Scientist: How does the starting design sit on its target?

The target is an antibiotic biosynthesis monooxygenase from Rhodospirillales: MFVIVAEFLIKPEKIADFHKVIGKQAEASVAEEAGCLQFDVVQSEENPAAFILYEVYANAAAFDEDHITIPRFEKFLAEANTMVAEDPLVRRMTRIFANAE

The starting design is a 65-residue minibinder: SPVDFYREALKIIKNENKPKEELKKLVKELIIKYIEENPDLDDAEFAVLRFLHRQALEVVDEKFQ

Structure prediction before any mutation:
């Protein structure tokens, strides 16, 4: 499984708006993209402006050739650009273990 | 659109049999050309373009891993 860990630092006055925007993106990504298997959003307890997205894809192409090329993502990133304090950091990873549910 | 740049970059990376640094140079030349041909990009379009450029460079790196 290919994994994206994205780190967002949000302007303090935009935190509530970002909750709404990222929630819609996370839900739509799993619902509409066959290659997006999981999209979890976490907020730091110590810094409420700091968010991490944990995104699981079937393979790298599901992210590189599908997720980031669809109009919904482009619109999300354009909107998030007004909310971020800095450019998001994106880390590309492989999930080497997951517990069965 | 910034996605048009990105798709062209992926075609180059996938189809060209060149060293890593040469592919990075070609991707950089492609984004420079896109910016020159689109002088009216707004902040949101630049942010999308910047994001896609970074991902294209990651795809180059991964091709040689």
């Amino acid at each position: 499984m290919f994994v994206i860990v994205a780190e967002f630092l949000i302007k303090p006055e935009k935190i509530a708006d970002f909750h709404k925007v990222i929630g819609k993106q996370a839900e739509a990504s799993v619902a509409e993209e066959a290659g997006c298997l999981q999209f979890d959003v976490v907020q730091s307890e110590e810094n409420p402006a700091a968010f991490i997205l944990y995104e699981v894809y079937a393979n790298a192409a599901a992210f590189d050739e599908d997720h980031i090329t669809i109009p919904r993502f482009e619109k999300f990133l354009a909107e998030a650009n007004t909310m971020v304090a800095e450019d998001p950091l994106v880390r590309r990873m492989t999930r080497i273990f997951a517990n069965a549910e | 659109s910034p996605v048009d740049f990105y798709r062209e970059a992926l075609k180059i990376i996938k189809n060209e049999n060149k060293p890593k640094e040469e592919l990075k140079k070609l991707v950089k030349e492609l984004i420079i050309k896109y910016i020159e041909e689109n002088p009216d990009l707004d902040d949101a379009e630049f942010a999308v373009l910047r994001f896609l450029h970074r991902q294209a460079l990651e795809v180059v790196d991964e091709k040689f891993q």

Colleague: All the structures and binding effects here are computed, not measured. Binder helix 3 makes most of the contact. Its V48, F51 and L52 cover a helical target patch around I68, F73 and L77. Its R50 and R54 form salt bridges with the target's loop residue D87, while Q55, E58 and E62 meet the target's strand residue R92. From binder helix 1, V3 and Y6 reach the target's T69.

Scientist: With that as the working design, what does V48A do?

Colleague: Predicted binding is reduced. Valine touches the target's E74 and L77, but alanine reaches only L77. Binder F51 and L52 also lose the target's I68, suggesting a looser fit.

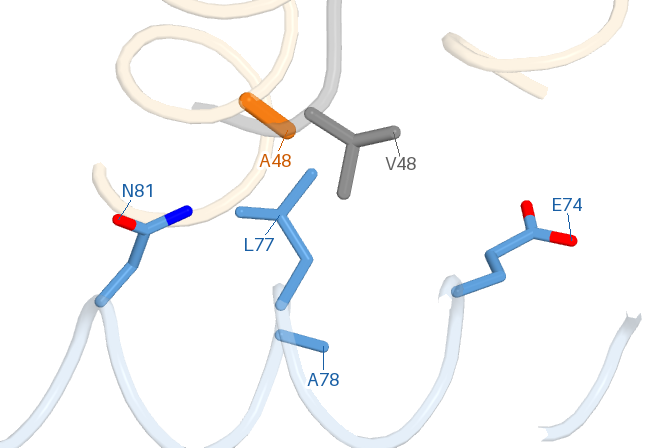
V48A near target E74 and L77, with the old side chain gray, the new one orange and target residues blue. In every panel, a dashed line is a polar contact in that particular model; the text follows the consensus of the predictions, so the two can differ.

Scientist: And R50Q?

Colleague: Predicted affinity falls sharply. Neutral glutamine cannot keep arginine's salt bridge to the target's D87, and no reliable binding pose emerges.

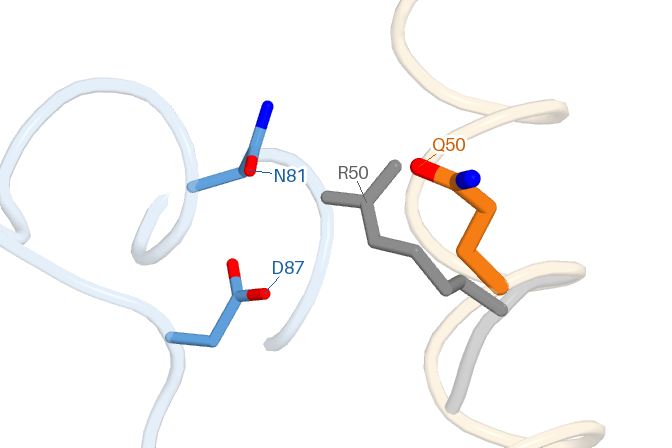
R50Q with target N81 and D87.

Scientist: What about D43Y, L52I and E62D together?

Colleague: That mutant is predicted to bind much worse. Position 43 still only grazes the target's N81, and D62 keeps the salt bridge to target R92. Isoleucine largely loses leucine's packing on target I68, though no single change can be blamed.

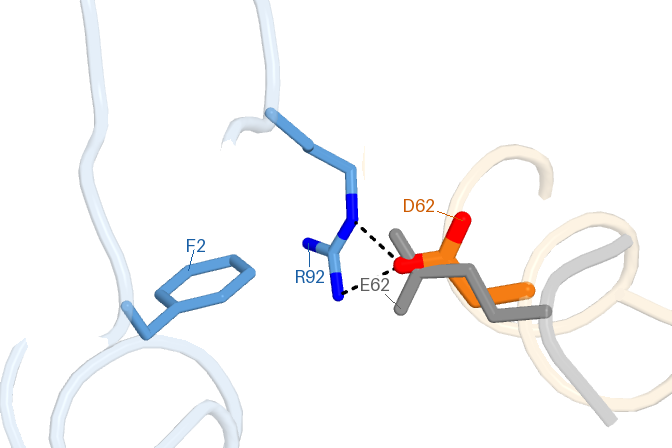
E62D with target F2 and R92.

Scientist: And D43L alone?

Colleague: It is predicted to weaken binding greatly, leaving the pose uncertain. Aspartate hardly touches the target's N81, so contacts don't explain this. It might help stabilize the start of helix 3.

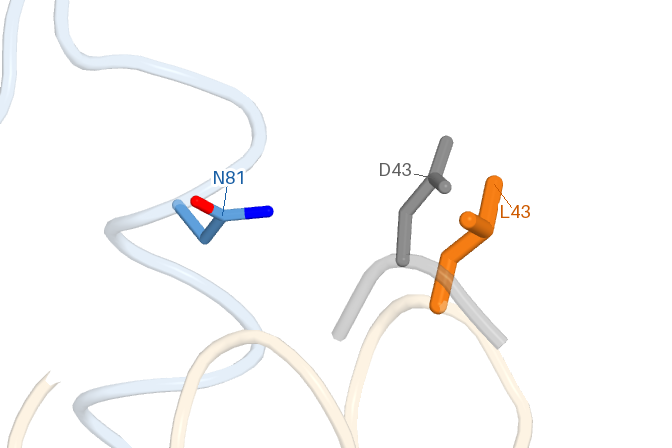
D43L beside target N81.

Scientist: How do E16Y, R54N and K63Y fare?

Colleague: Predicted binding is greatly reduced. Binder loop position 16 stays clear of the target, and Y63 only brushes target E65. Asparagine loses R54's packing and salt bridge with target D87, a plausible cause that this mutant doesn't isolate.

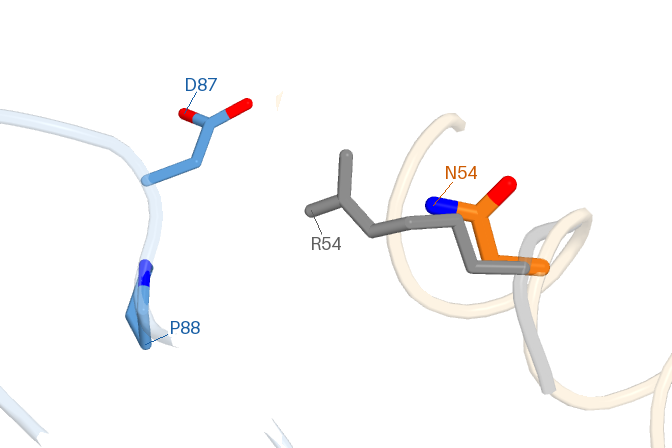
R54N with target D87 and P88.

Scientist: What does E58Q do?

Colleague: Predicted affinity drops steeply. Glutamine still lies against the target's R92, while binder F51 loses target I68 and binder Y6 loses target T69. The contact at 58 itself offers little explanation.

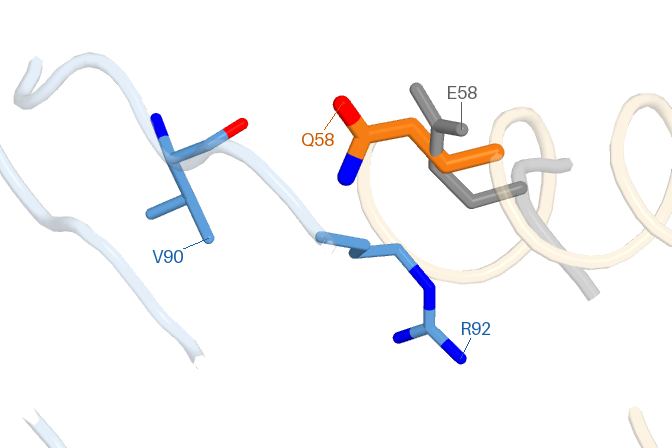
E58Q with target V90 and R92.

Scientist: And A44M, A47I and E58K?

Colleague: The combination is predicted to bind far worse. M44 and I47 keep the alanines' contacts with target A78 and N81. K58 hydrogen-bonds to the backbone of target V90, but puts positive charge beside target R92. Repulsion or crowding could contribute.

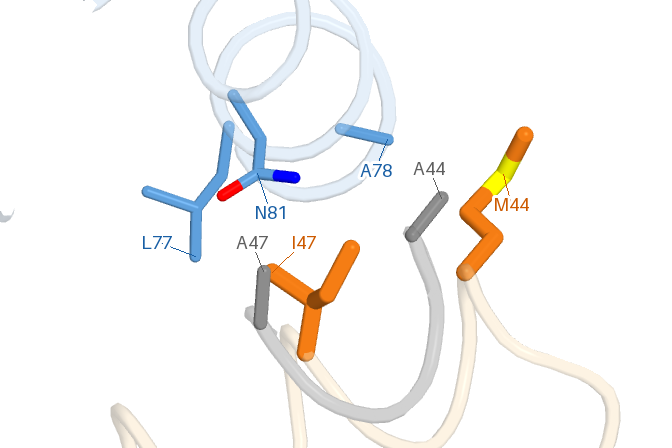
A47I and A44M with target L77, A78 and N81.

Scientist: What about V3I, Y6R and E62W?

Colleague: Predicted binding is sharply reduced, with no dependable pose. The changes alter both helix 1 contacts with target T69 and remove the acid that pairs with target R92, so their effects can't be separated.

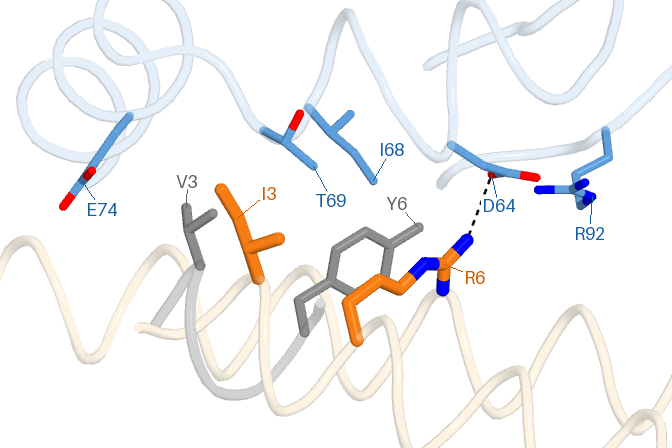
Y6R and V3I near target D64, I68, T69 and E74.

Scientist: And V59N, on helix 3?

Colleague: Predicted binding is essentially unchanged. Valine only skims the target's D64 and R92, whereas asparagine hydrogen-bonds to D64. That bond may merely replace bonds to water. The working design keeps valine.

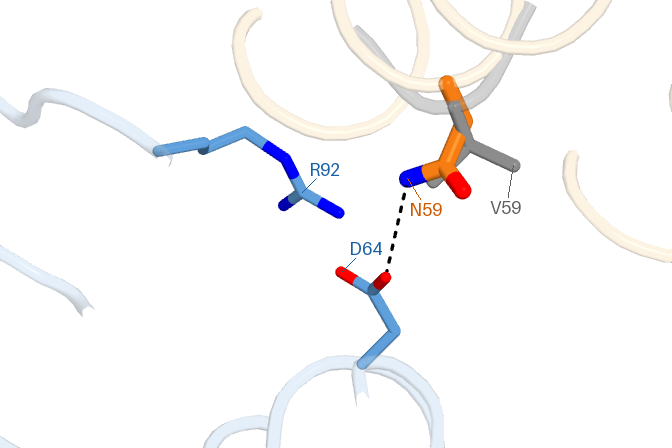
V59N with target D64 and R92.

Scientist: How does V3K do?

Colleague: It is predicted to weaken binding substantially. Lysine still touches the target's T69, but binder Y6 loses that residue and binder F51 loses target I68. A long, charged side chain may unsettle the packing.

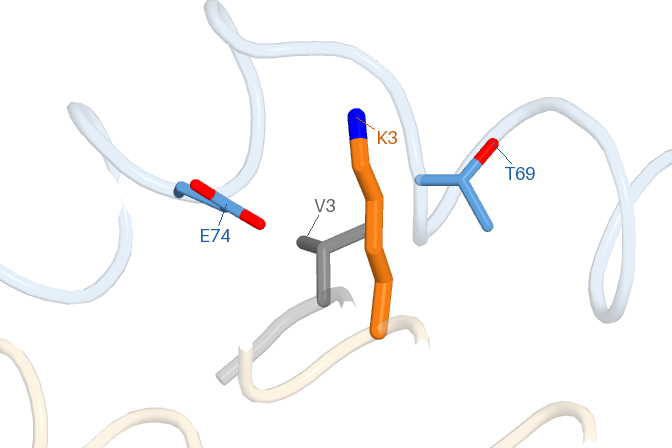
V3K with target T69 and E74.

Scientist: And R50E?

Colleague: Predicted affinity falls a long way, and the pose becomes unreliable. An acid replaces the arginine paired with the target's acidic D87. Together with R50Q, this suggests that the positive charge matters.

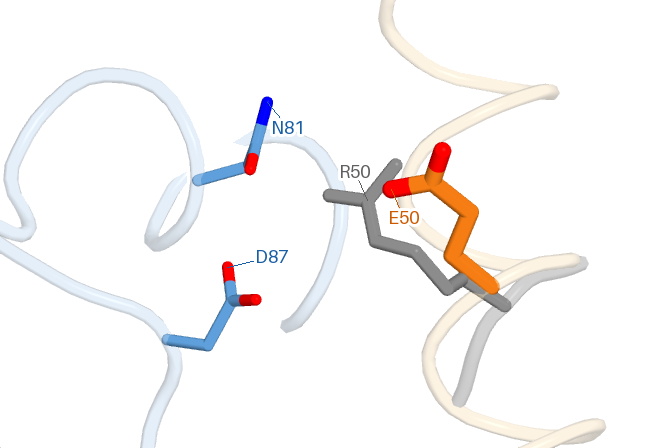
R50E with target N81 and D87.

Scientist: What does Q55L do?

Colleague: That mutant is predicted to bind much worse. Leucine reaches the target's F63 and V90, but gives up glutamine's packing on I68 and hydrogen bond to R92. The new nonpolar contacts apparently don't compensate.

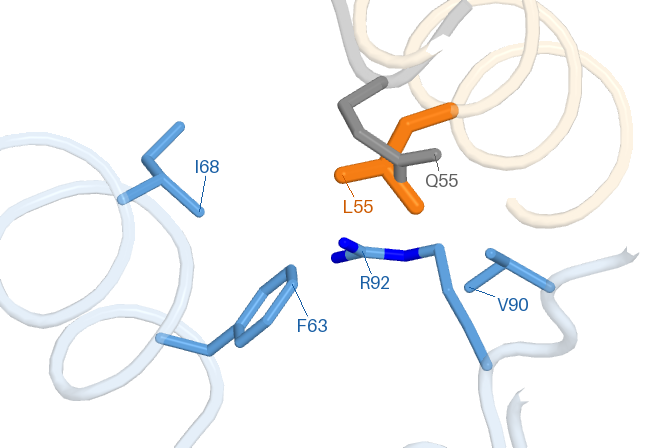
Q55L with target F63, I68, V90 and R92.

Scientist: And Y6H?

Colleague: Predicted binding is improved. Histidine keeps the hydrogen bond to target D64's backbone and the packing on I68, while shedding packing on D64 and T69. Binder L10 now meets target D64 and E65, and binder Q55 meets target F63, so the smaller ring may allow closer seating. This becomes the working design.

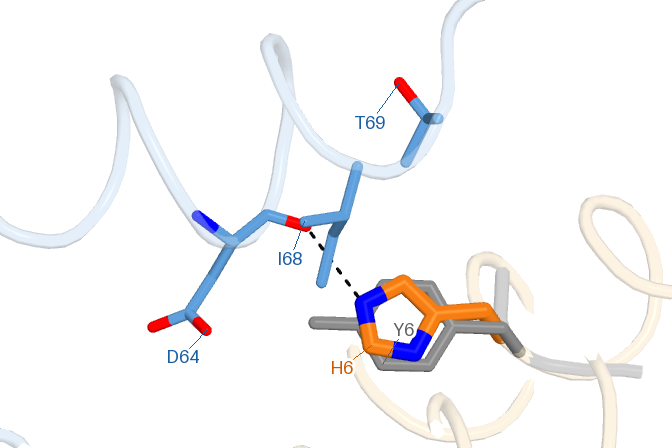
Y6H with target D64, I68 and T69.

Scientist: What about A44G?

Colleague: Predicted affinity rises, and the change is kept. Alanine rests on the target's A78, whereas glycine scarcely touches A78 or N81. Removing the methyl may ease a tight spot, although no new contact shows this.

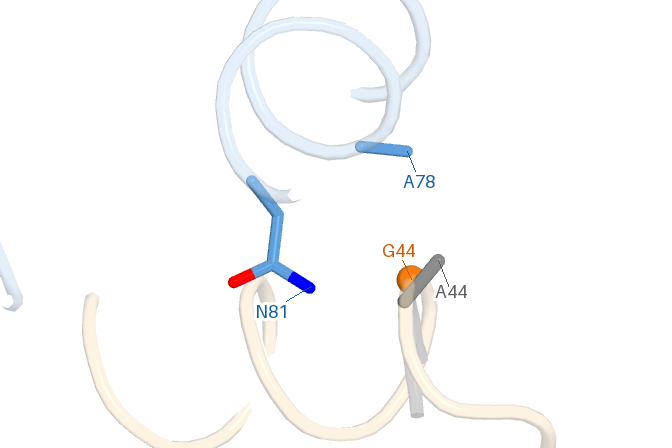
A44G with target A78 and N81.

Scientist: And Q55W?

Colleague: Predicted binding is greatly reduced. Tryptophan spreads across the target's I4, F63, I68, V90 and R92, and hydrogen-bonds to D64 instead of R92. Binder L10, R54 and E58 all lose packing, so the bulky ring may push its neighbours away.

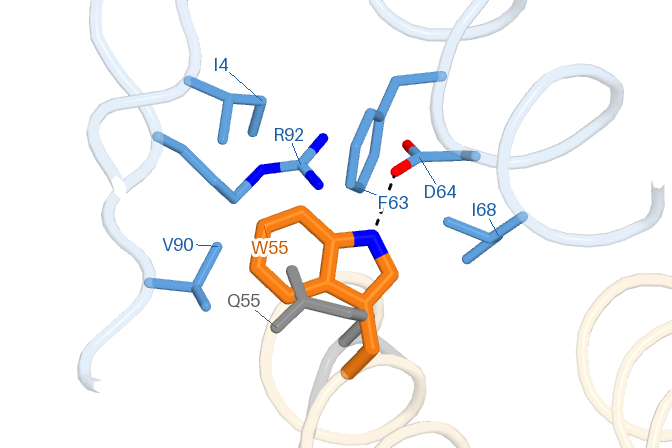
Q55W with target I4, F63, D64, I68, V90 and R92.

Scientist: How do I31H, L52Y and E58A fare?

Colleague: They are predicted to strengthen binding, and all three join the working design. Position 31, on helix 2, has no lasting target contact, and A58 still touches target R92. Y52 retains leucine's packing on target I68 and adds hydrogen bonds to I68's backbone and target E74. Binder V3's backbone also bonds to E74. Tyrosine is a plausible contributor, but isn't isolated. Evidently position 58 can do without an acid here.

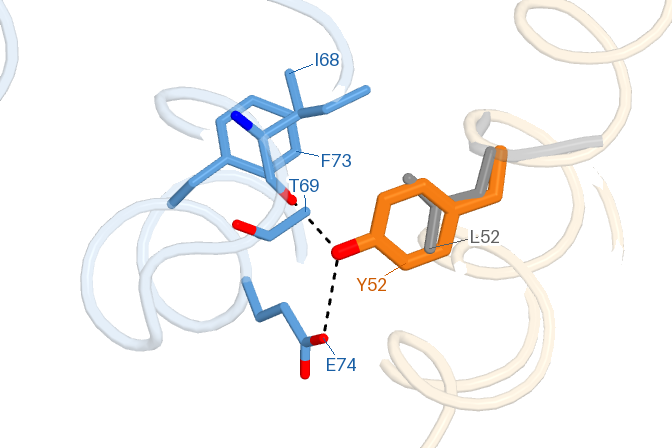
L52Y with target I68, T69, F73 and E74.

Scientist: What about P2E, V48F and Q55D?

Colleague: Predicted affinity falls steeply. E2 loses proline's faint contact with target E74, and F48 shifts from E74 toward target A78. D55 forms a salt bridge with target R92 but sits near the like-charged target D64. Binder V3 and Y52 both lose their bonds to E74. Any of the three changes could contribute.

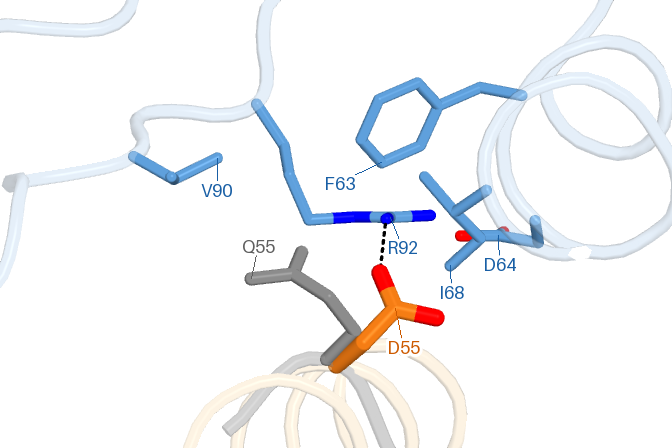
Q55D with target F63, D64, I68, V90 and R92.

Scientist: And V48E?

Colleague: It is predicted to bind worse. Glutamate keeps the target's L77 but loses E74, as alanine did, and the E74 hydrogen bonds from binder V3 and Y52 disappear. Valine's compact, nonpolar shape seems to fit better.

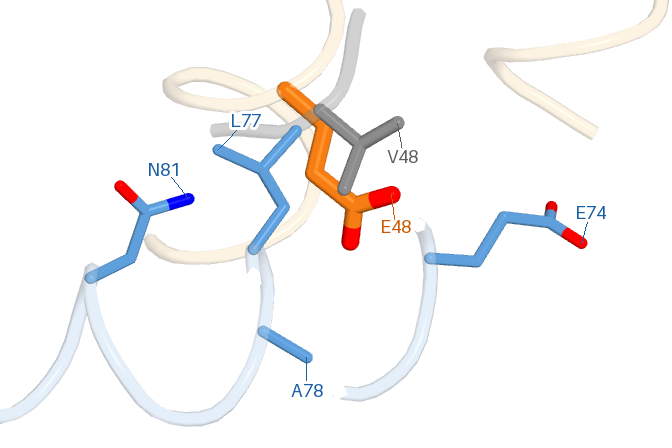
V48E with target E74, L77, A78 and N81.

Scientist: What do V3I, G44A and Y52L do?

Colleague: Predicted binding is reduced. I3 packs on target T69 and E74 but loses the backbone bond to E74, and A44 again rests on target A78. L52 keeps target I68 without tyrosine's hydrogen bonds. That fits a role for Y52, though the other changes confound it.

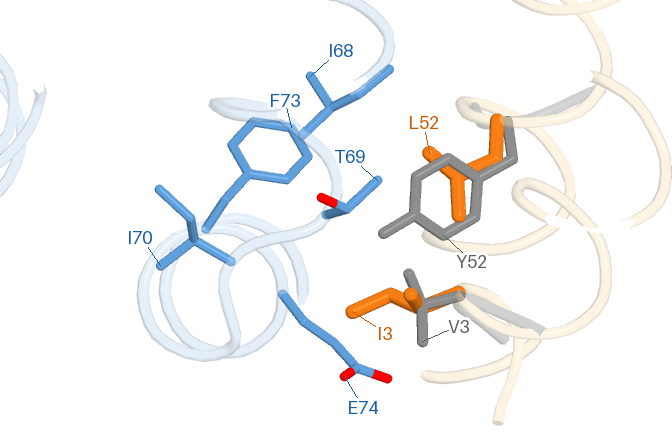
V3I and Y52L with target I68, T69, F73 and E74.

Scientist: Which design comes out best overall?

Colleague: The one carrying Y6H, I31H, A44G, L52Y and E58A. It is predicted to bind far better than the start, with a confidently modelled interface.

Its sequence is: SPVDFHREALKIIKNENKPKEELKKLVKELHIKYIEENPDLDDGEFAVLRFYHRQALAVVDEKFQ

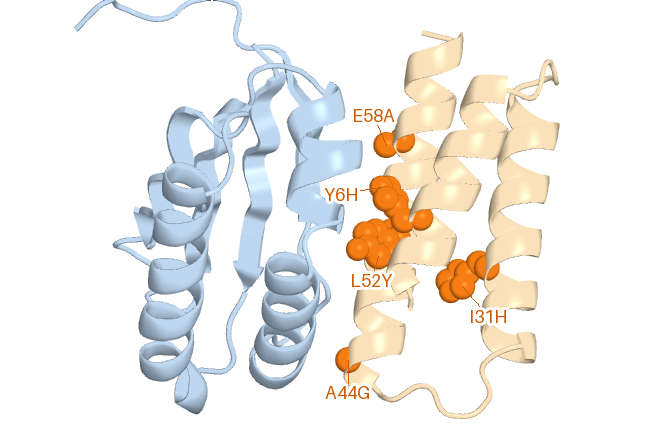
The final complex, with the target pale blue, the binder pale orange and side chains differing from the start as orange spheres.

Scientist: So what does this target want from a binder?

Colleague: The predictions favor a nonpolar centre with well-placed polar groups around it. Binder V48 and F51 cover the target's I68, F73 and L77, while Y52 combines packing with hydrogen bonds to target I68 and E74. Arginines at binder 50 and 54 pair with target D87, with the clearest evidence for 50. Facing target R92, they favor glutamine at 55, which both packs and hydrogen-bonds, and the final design retains an acid at 62. On helix 1, they favor valine at 3 and histidine at 6, and on helix 3, glycine at 44.

They disfavor losing the positive charge at binder 50, shrinking or charging 48, and putting leucine or tryptophan at 55. Lysine at 3, leucine at 43 and glutamine at 58 are also best avoided. Extra contacts alone don't raise predicted affinity, especially when neighbouring residues lose theirs.